# Side-chain preferences of a minibinder against 5-formyltetrahydrofolate cyclo-ligase

The surface covered by the binder consisted of the target's N-terminal helix and an adjoining, mostly looped segment from near its C-terminus. The target was 5-formyltetrahydrofolate cyclo-ligase from Kickxellaceae, and the binder was an 85-residue minibinder that faced it with two helices.

Target sequence: MSLLSNAKQQLRKVLRPQLLQIPASELQAESRLIHKHVLAHSTFQQAQHVSIYLSMGAGEVQTYELVDAALAAGKHVYVPRCRGSVMDMVRVPDRAAVASLSRNAWGIPEPGAEEPAADPRLLDFVVVPGLAFDITGNRCGHGRGYYDRYLSQLSSSATTCALCLSKQLLNSVPVGDLDIKPRLLVTPKGIVYQNSEN

Starting binder sequence: SPGDTPEIRAEKEKIKKKILKIMEKLVDEAFAKMERIKELTEEKAKSGDGKKKEELQKEIDKLSAEVDVIIRILYAKIAEIDALS

Co-folded model of the target and the binder:
């Protein structure tokens, strides 16, 4: 492991437990503000095929209400499935289907191996997780690279949208060669970064 | 960095290792503060005294701000290591 990579891991050692200490009420309140801004954004409103990660119970933006809202709006919703180093997306038709998913070793609901994977080029809007972000859109990931690899497969017209708690927004974030910058960065206070195509 | 002599590269590696050791100490300090925050949060939840709760919250806020400062320093140290690469 390089000295730079080791230094980034030292930072992650502090970031992860700090995020886990966010009280559940604060986490829920900030998550709802973030959802409000996402739901109001034209690229989400226009999207028909939306990927949304299923949140853990603490330490990150909660996503189940966003899944509910996307389904209620008639969108096709996809959730991640991981196998070794590979991640793909699998459609869920309703919240009952989400509730019936088996949990993986980390306790996260995950579609079964036999479910067909979505073509990444189909996705219009992809919700992206991360540990930390800055106001120029840089993202520090969890260190496994699933989203960085997956995002490279998207259509150039797809919107990538990172959800960011107040504690996750920092003055600057170190970037690696493989860290893909999202097009939108949404905090409880609103959209703080948007990558313009023009 | 391209253009560095072997002697300069070796000196830069020594500096990066010293910075990393500083970062490891800062991580330990942040863990201690976060553990203290956890203890104070539990004590606050058990207290029935509003004045005591307010005093505990002030201490929690102070420690939280100190952890935030440590995180900013850790980012700066990463940038220093990157600049030496």
């Amino acid at each position: 492991m390089s000295l730079l990579s080791n230094a980034k891991q030292q930072l992650r050692k502090v970031l992860r437990p700090q995020l886990l200490q966010i009280p559940a009420s604060e986490l829920q309140a900030e998550s709802r503000l973030i959802h409000k801004h996402v739901l109001a954004h034209s690229t989400f409103q226009q999207a028909q095929h939306v990927s949304i990660y299923l949140s853990m119970g603490a330490g990150e933006v909660q996503t189940y209400e966003l899944v509910d809202a996307a389904l209620a709006a008639g969108k096709h919703v996809y959730v991640p499935r991981c196998r070794g180093s590979v991640m793909d997306m699998v459609r869920v038709p309703d919240r009952a289907a989400v509730a019936s998913l088996s949990r993986n070793a980390w306790g996260i609901p995950e579609p079964g191996a036999e479910e067909p994977a979505a073509d990444p080029r189909l996705l219009d809007f992809v919700v992206v997780p991360g540990l930390a972000f800055d106001i120029t859109g840089n993202r520090c990931g969890h260190g496994r690279g699933y989203y960085d690899r997956y995002l490279s497969q998207l259509s150039s017209s797809a919107t990538t949208c990172a959800l960011c708690l107040s504690k996750q927004l920092l003055n600057s974030v170190p970037v690696g060669d493989l860290d893909i910058k999202p097009r939108l960065l949404v905090t409880p206070k609103g959209i703080v970064y948007q990558n313009s195509e023009n | 960095s391209p253009g560095d002599t072997p002697e300069i590269r070796a000196e830069k590696e020594k500096i990066k290792k010293k910075i990393l050791k500083i970062m490891e100490k800062l991580v330990d300090e942040a863990f201690a503060k976060m553990e203290r925050i956890k203890e104070l949060t539990e004590e606050k939840a058990k207290s029935g005294d509003g004045k005591k709760k307010e005093e505990l919250q002030k201490e929690i806020d102070k420690l939280s701000a100190e952890v935030d400062v440590i995180i900013r320093i850790l980012y700066a140290k990463i940038a220093e290591i990157d600049a030496l690469s």

All structures and outcomes here were computed by a structure prediction model, not measured, and real binding may differ. Each mutant was built on, and compared with, the best design up to that point, called the parent sequence.

## Binder helix 1 along the target's N-terminal helix

The first mutant combined Lys16 to Gln with Met34 to Leu. Lys16 had touched target Leu3, while Met34 had rested on target Val14, Pro17, Gln18 and Gln21. The pair was predicted to strengthen binding, and both edits were carried forward. Gln16 stayed on Leu3, joined by binder Glu13, and Leu34 lost Val14 but kept the other contacts, including a backbone hydrogen bond to Gln21. A less flexible side chain at 34 or less positive charge near a lysine-rich helix may have helped, but neither edit was tested alone.

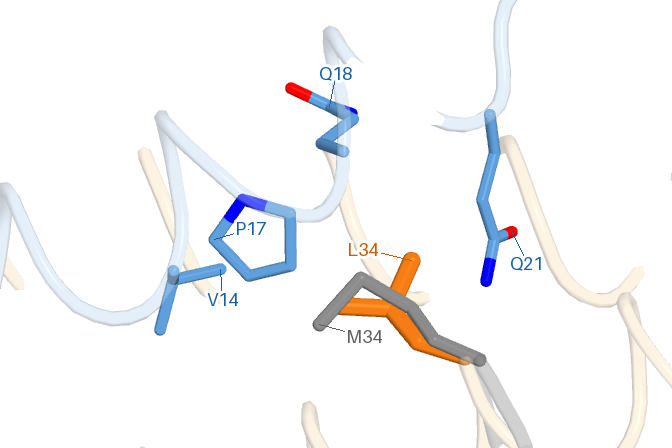
Met34 to Leu, with the old side chain in gray, the new one in orange, and target Val14, Pro17, Gln18 and Gln21 in blue. Only one of the repeated predictions is pictured each time, with dashes for its possible hydrogen bonds; only those that persist from model to model count as bonds in the text.

Lys17 to Trp was paired with Val27 to Thr. The lysine had lain against target Leu3, and the valine against target Gln10, Lys13 and Val14. This mutant was predicted to be neutral and was not kept. Trp17 still met Leu3, while Thr27 retained Val14, lost Lys13 and hydrogen-bonded to Gln10, perhaps trading some packing for a polar contact.

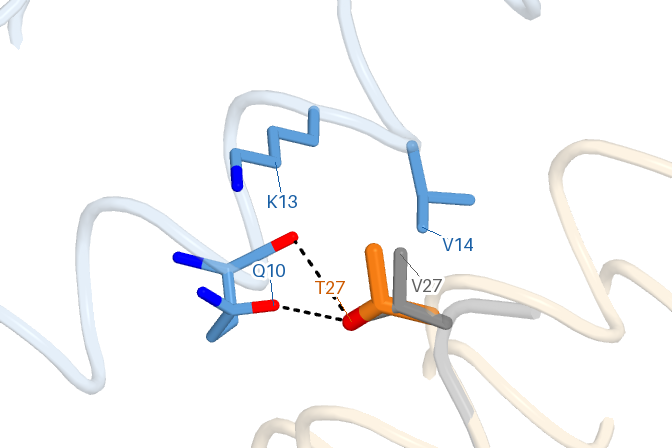
Val27 to Thr beside target Gln10, Lys13 and Val14.

## The target loop and the neighboring helix face

On binder helix 2, Tyr75 to Phe came with Ile78 to Gln. Tyr75 had contacted target Val173 and Pro174, and Ile78 had sat among target Ala7, Lys8, Leu11 and Pro174. The result was a far poorer predicted binder and was discarded. The model could not place it reliably on the target, so no new contacts could be assigned. A polar amide in the largely nonpolar site around position 78 was a plausible cause, although its effect could not be separated from the loss of the tyrosine hydroxyl.

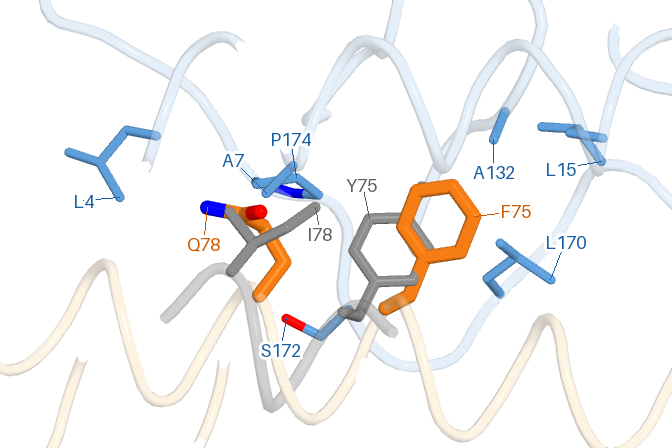
Tyr75 to Phe and Ile78 to Gln, with target residues including Leu4, Ala7, Leu170 and Pro174.

Phe31 to Leu altered a helix 1 residue that had leaned on target Lys13. The edit was computed to be favorable and entered the parent sequence. Leu31 only grazed target Lys13, Val14 and Pro17, and binder Leu74 lost its contact with Val14. The contacts did not explain the gain, though the bulky ring may have fitted this edge awkwardly.

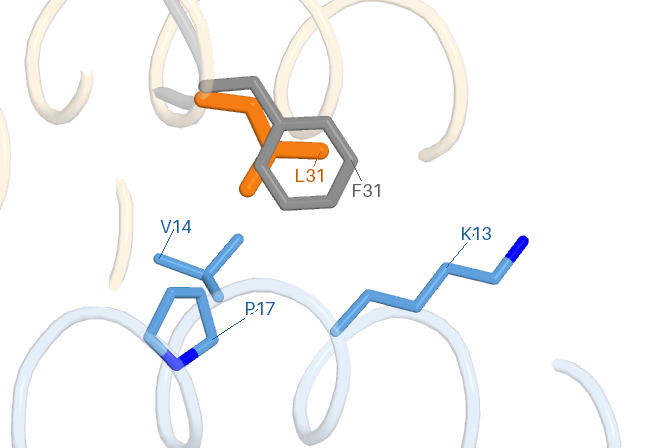
Phe31 to Leu near target Lys13, Val14 and Pro17.

Tyr75 to Ile replaced a ring that, in the updated parent sequence, reached target Leu11, Leu170, Val173 and Pro174. This substitution was expected to enhance affinity and was retained. Ile75 touched only Leu11 and Pro174. A compact aliphatic group probably suited the nonpolar junction of helix and loop better than tyrosine did, despite covering less of the loop.

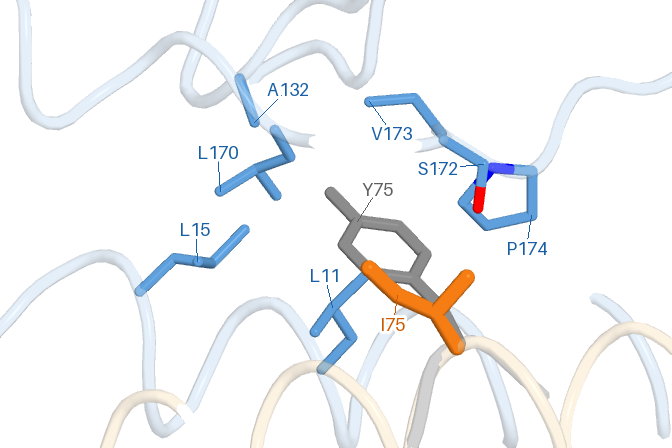
Tyr75 to Ile, with target residues including Leu11, Leu170, Val173 and Pro174.

## Around target Gln10

Glu24 to Tyr enlarged a binder residue that had only brushed target Gln10. Predicted binding was essentially unchanged, and the parent sequence stood. Tyr24 lay against Gln10 and formed a hydrogen bond with target Asn6. Such exposed bonds compete with water, which may be why the added contacts brought no clear benefit.

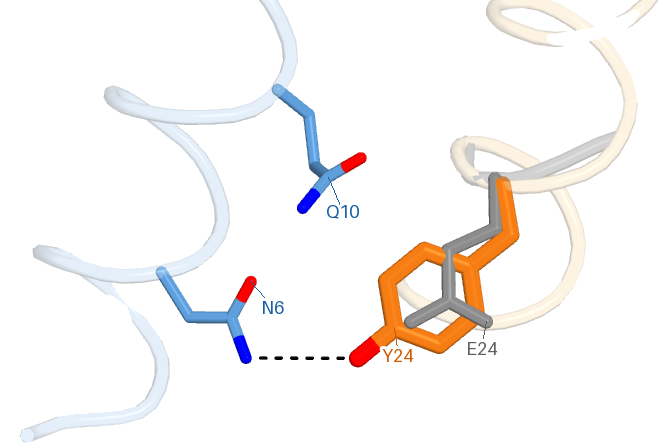
Glu24 to Tyr alongside target Asn6 and Gln10.

Val27 to Ser shortened the side chain that met target Gln10, Lys13 and Val14. The edit was computed to be neutral and was left out. Ser27 exchanged that packing for a hydrogen bond to Gln10. Binder Met23 and Glu24 also gained contact with Gln10, and binder Asp28 formed a salt bridge with Lys13, so neighbors may have compensated for the missing valine.

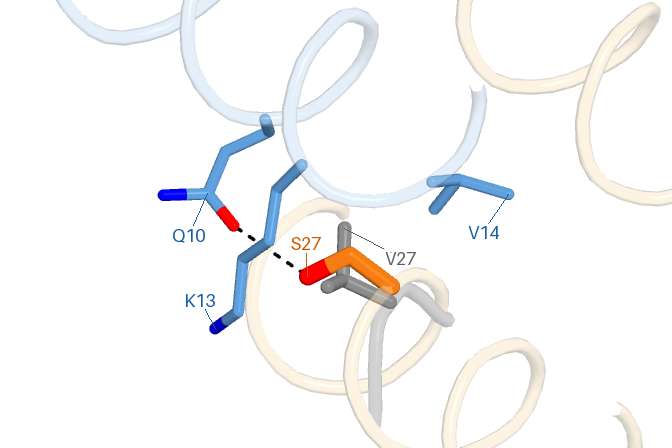
Val27 to Ser facing target Gln10, Lys13 and Val14.

## The target helix from Leu4 to Gln21

Ile37 to Val and Asp82 to Val lay at opposite ends of the interface, where Ile37 had scarcely reached target Gln21 and Asp82 had touched target Leu4. No clear change in affinity was expected, and neither edit was adopted. Val37 settled against Gln21 and Val82 against Leu4, while binder Glu24 gained target Gln10. Binder Ile81 lost Leu4, possibly offsetting those additions.

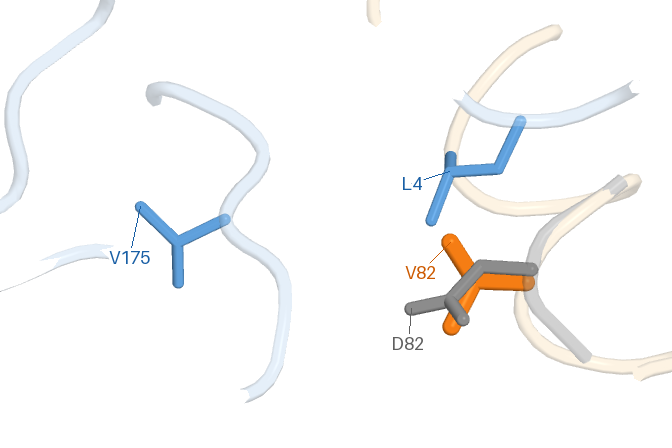
Asp82 to Val near target Leu4 and Val175.

Leu34 to Ile moved the branch point of a residue that contacted target Pro17 and Gln18 and made a backbone hydrogen bond to target Gln21. This mutant was a comparable predicted binder, so leucine stayed. Ile34 touched the same residues without the hydrogen bond, and binder Ser64 gained one to target Lys167. The site appeared to accept either isomer.

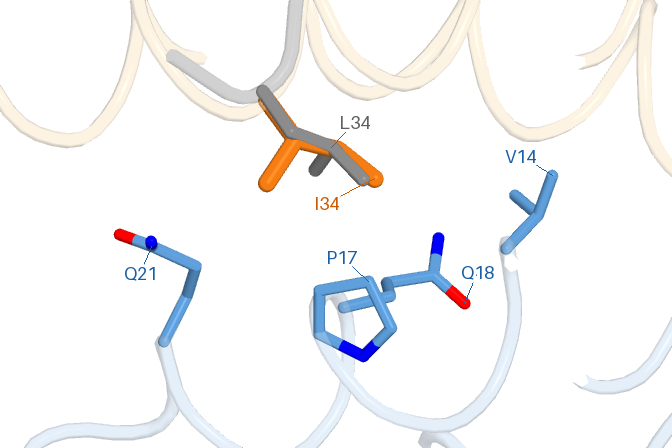
Leu34 to Ile with target Val14, Pro17, Gln18 and Gln21.

Val27 to Tyr put a ring where valine had nestled among target Gln10, Lys13 and Val14. It was predicted to weaken binding and was rejected. Tyr27 kept Lys13 and Val14 but lost Gln10; elsewhere, binder Leu20 reached target Leu3 and binder Ser64 hydrogen-bonded to target Lys167. Since serine and threonine had been tolerated, bulk was a likelier problem than polarity.

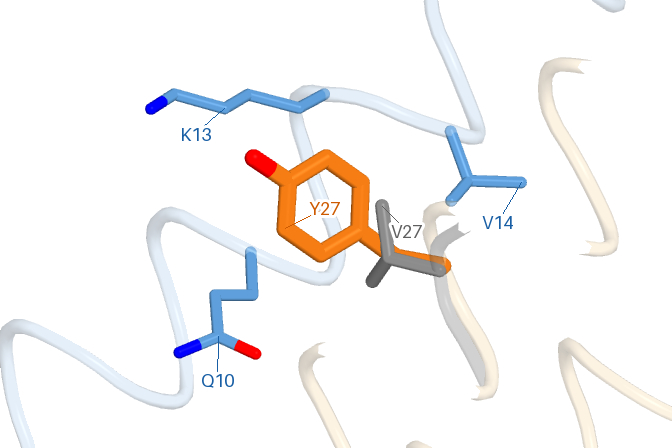
Val27 to Tyr next to target Gln10, Lys13 and Val14.

Met23 to Leu and Asp82 to Leu changed residues resting on target Ala7 and Leu4, respectively. Together they were predicted to be neutral and were set aside. Both leucines kept those partners, binder Leu23 and Glu24 gained target Gln10, and binder Leu74 regained target Val14. Binder Ile81 again lost Leu4, suggesting that packing had been redistributed more than improved.

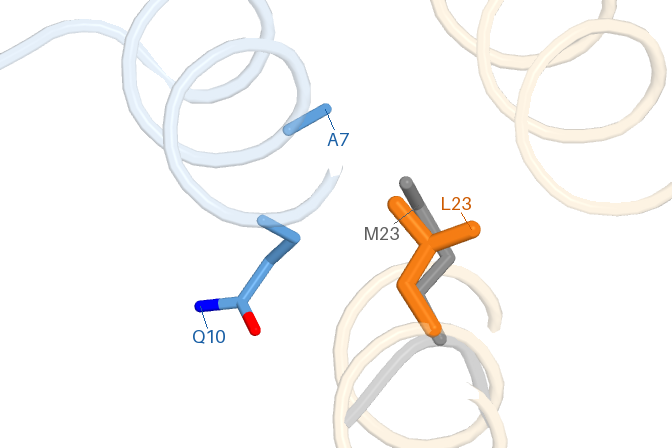
Met23 to Leu beside target Ala7 and Gln10.

## The N-terminal leucines and the central helix face

Lys17 to Trp and Asp82 to Tyr introduced aromatics where charged side chains had met target Leu3 and Leu4, respectively. Expected affinity stayed about level, leaving the parent sequence in place. Each ring simply inherited its predecessor's partner, and much of the added surface probably faced solvent.

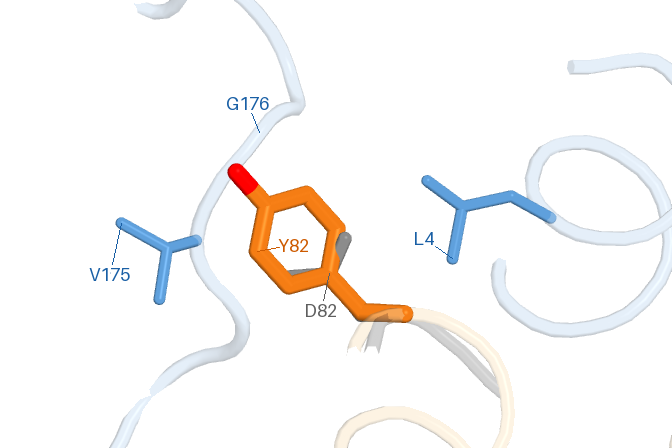
Asp82 to Tyr with target Leu4, Val175 and Gly176.

Ile71 to Val was combined with Ser85 to Asn. Ile71 had covered target Val14 and Leu15, whereas the terminal Ser85 had only skimmed target Leu4. The combination was computed to be neither favorable nor unfavorable and was not retained. Val71 held only Leu15, and Asn85 remained marginal. Binder Leu74 picked up Val14 and binder Leu34 packed against target Gln21, which may have balanced the loss.

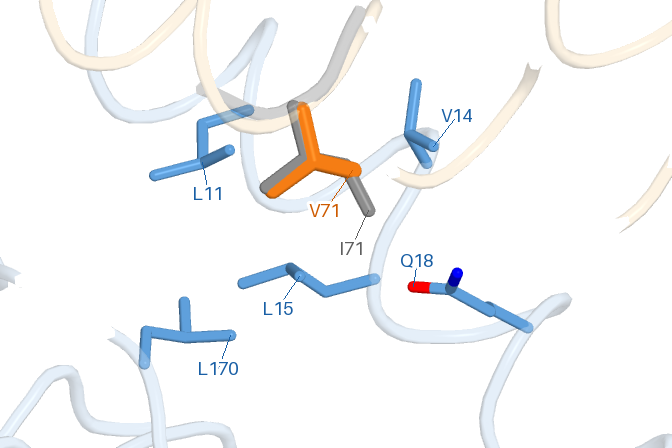
Ile71 to Val among target Leu11, Val14, Leu15, Gln18 and Leu170.

Ile78 to Val trimmed the residue seated between target Ala7, Lys8, Leu11 and Pro174. Binding was predicted to change little, and isoleucine remained. Val78 lost only Leu11, while binder Leu34 and Leu74 again added packing against target Gln21 and Val14. Nonpolar character seemed to matter more here than exact size.

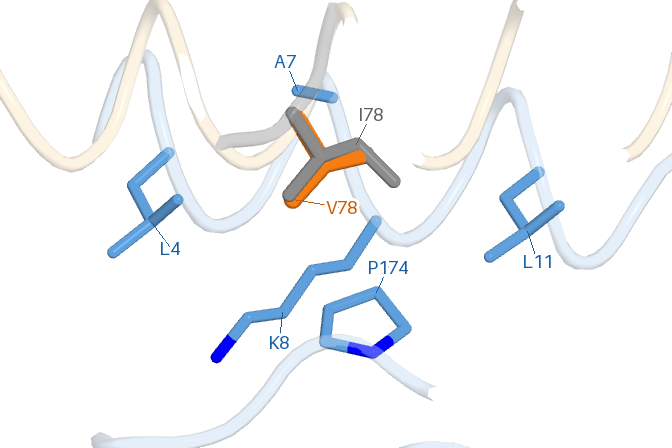
Ile78 to Val with target Leu4, Ala7, Lys8, Leu11 and Pro174.

Glu13 to Leu accompanied Leu31 to Glu. Glu13 had touched target Leu3, and Leu31 had lain just within reach of target Lys13, Val14 and Pro17. The mutant was an equivalent predicted binder and was not carried forward. Leu13 kept Leu3, Glu31 grazed Lys13 without a salt bridge, and binder Ser64 hydrogen-bonded to target Lys167. This hinted that the earlier gain at position 31 owed more to removing phenylalanine than to adding leucine.

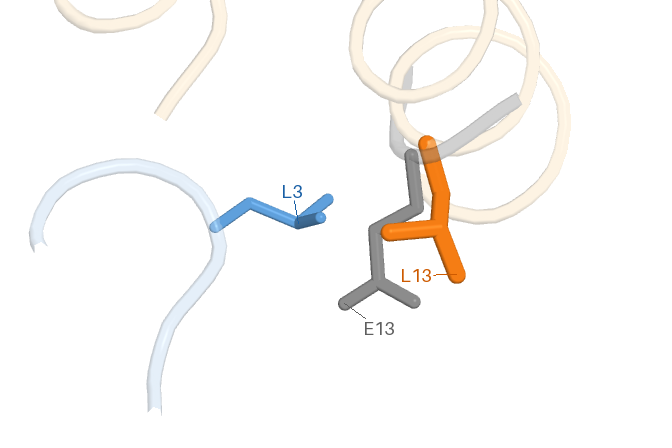
Glu13 to Leu beside target Leu3.

Gln16 to Met replaced an amide lying against target Leu3. The edit was predicted to be neutral, so glutamine was kept. Met16 held the same contact, and binder Leu34 added packing against target Gln21. Leu3 was perhaps too exposed to reward a more hydrophobic partner.

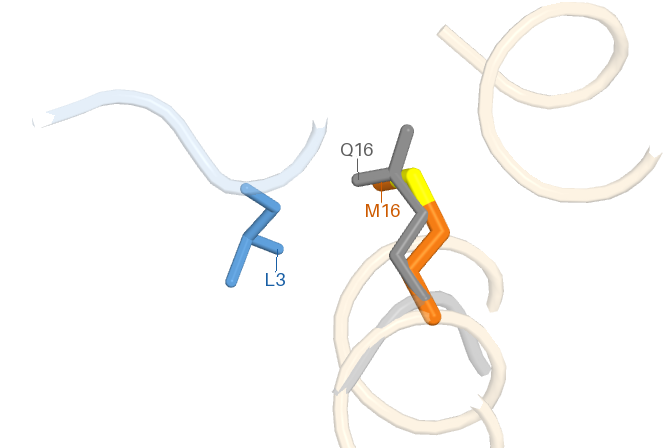
Gln16 to Met next to target Leu3.

## The interface as a whole

The best design carried Lys16 to Gln, Phe31 to Leu, Met34 to Leu and Tyr75 to Ile. It was a far better predicted binder than the starting design, and its interface was modelled with confidence.

Final binder sequence: SPGDTPEIRAEKEKIQKKILKIMEKLVDEALAKLERIKELTEEKAKSGDGKKKEELQKEIDKLSAEVDVIIRILIAKIAEIDALS

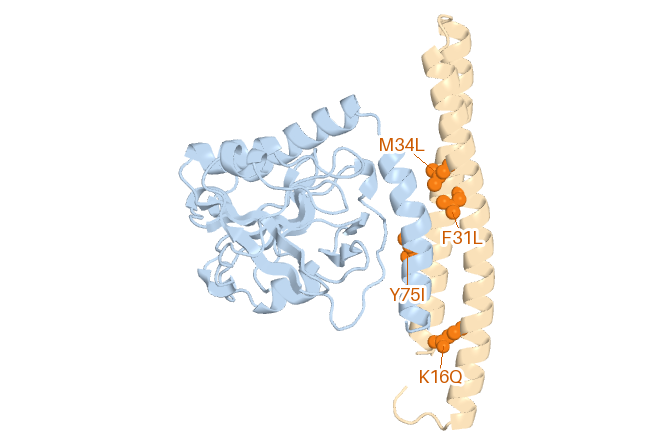
The final complex, with the target in pale blue, the binder in pale orange and side chains that differ from the start as orange spheres.

The predictions favored an aliphatic face on binder helix 2, with Ile71, Leu74, Ile75 and Ile78 covering the patch formed by target Ala7, Leu11, Val14, Leu15 and Pro174. Isoleucine was preferred to tyrosine at 75, and valine was tolerated at 71 and 78. Beside this patch, binder Asp68, which was never varied, hydrogen-bonded to target Gln18.

On binder helix 1, Leu20, Met23 and Ala30 lined the target helix, and the predictions favored a small side chain at 27, leucine over phenylalanine at 31, and either leucine or isoleucine at 34. More hydrophobic residues at binder positions 13, 16, 17 and 82, around target Leu3 and Leu4, offered no computed advantage. The choices to avoid, according to the predictions, were bulky rings at 27 and 31, tyrosine at 75, and above all the pairing of Phe75 with a polar Gln78.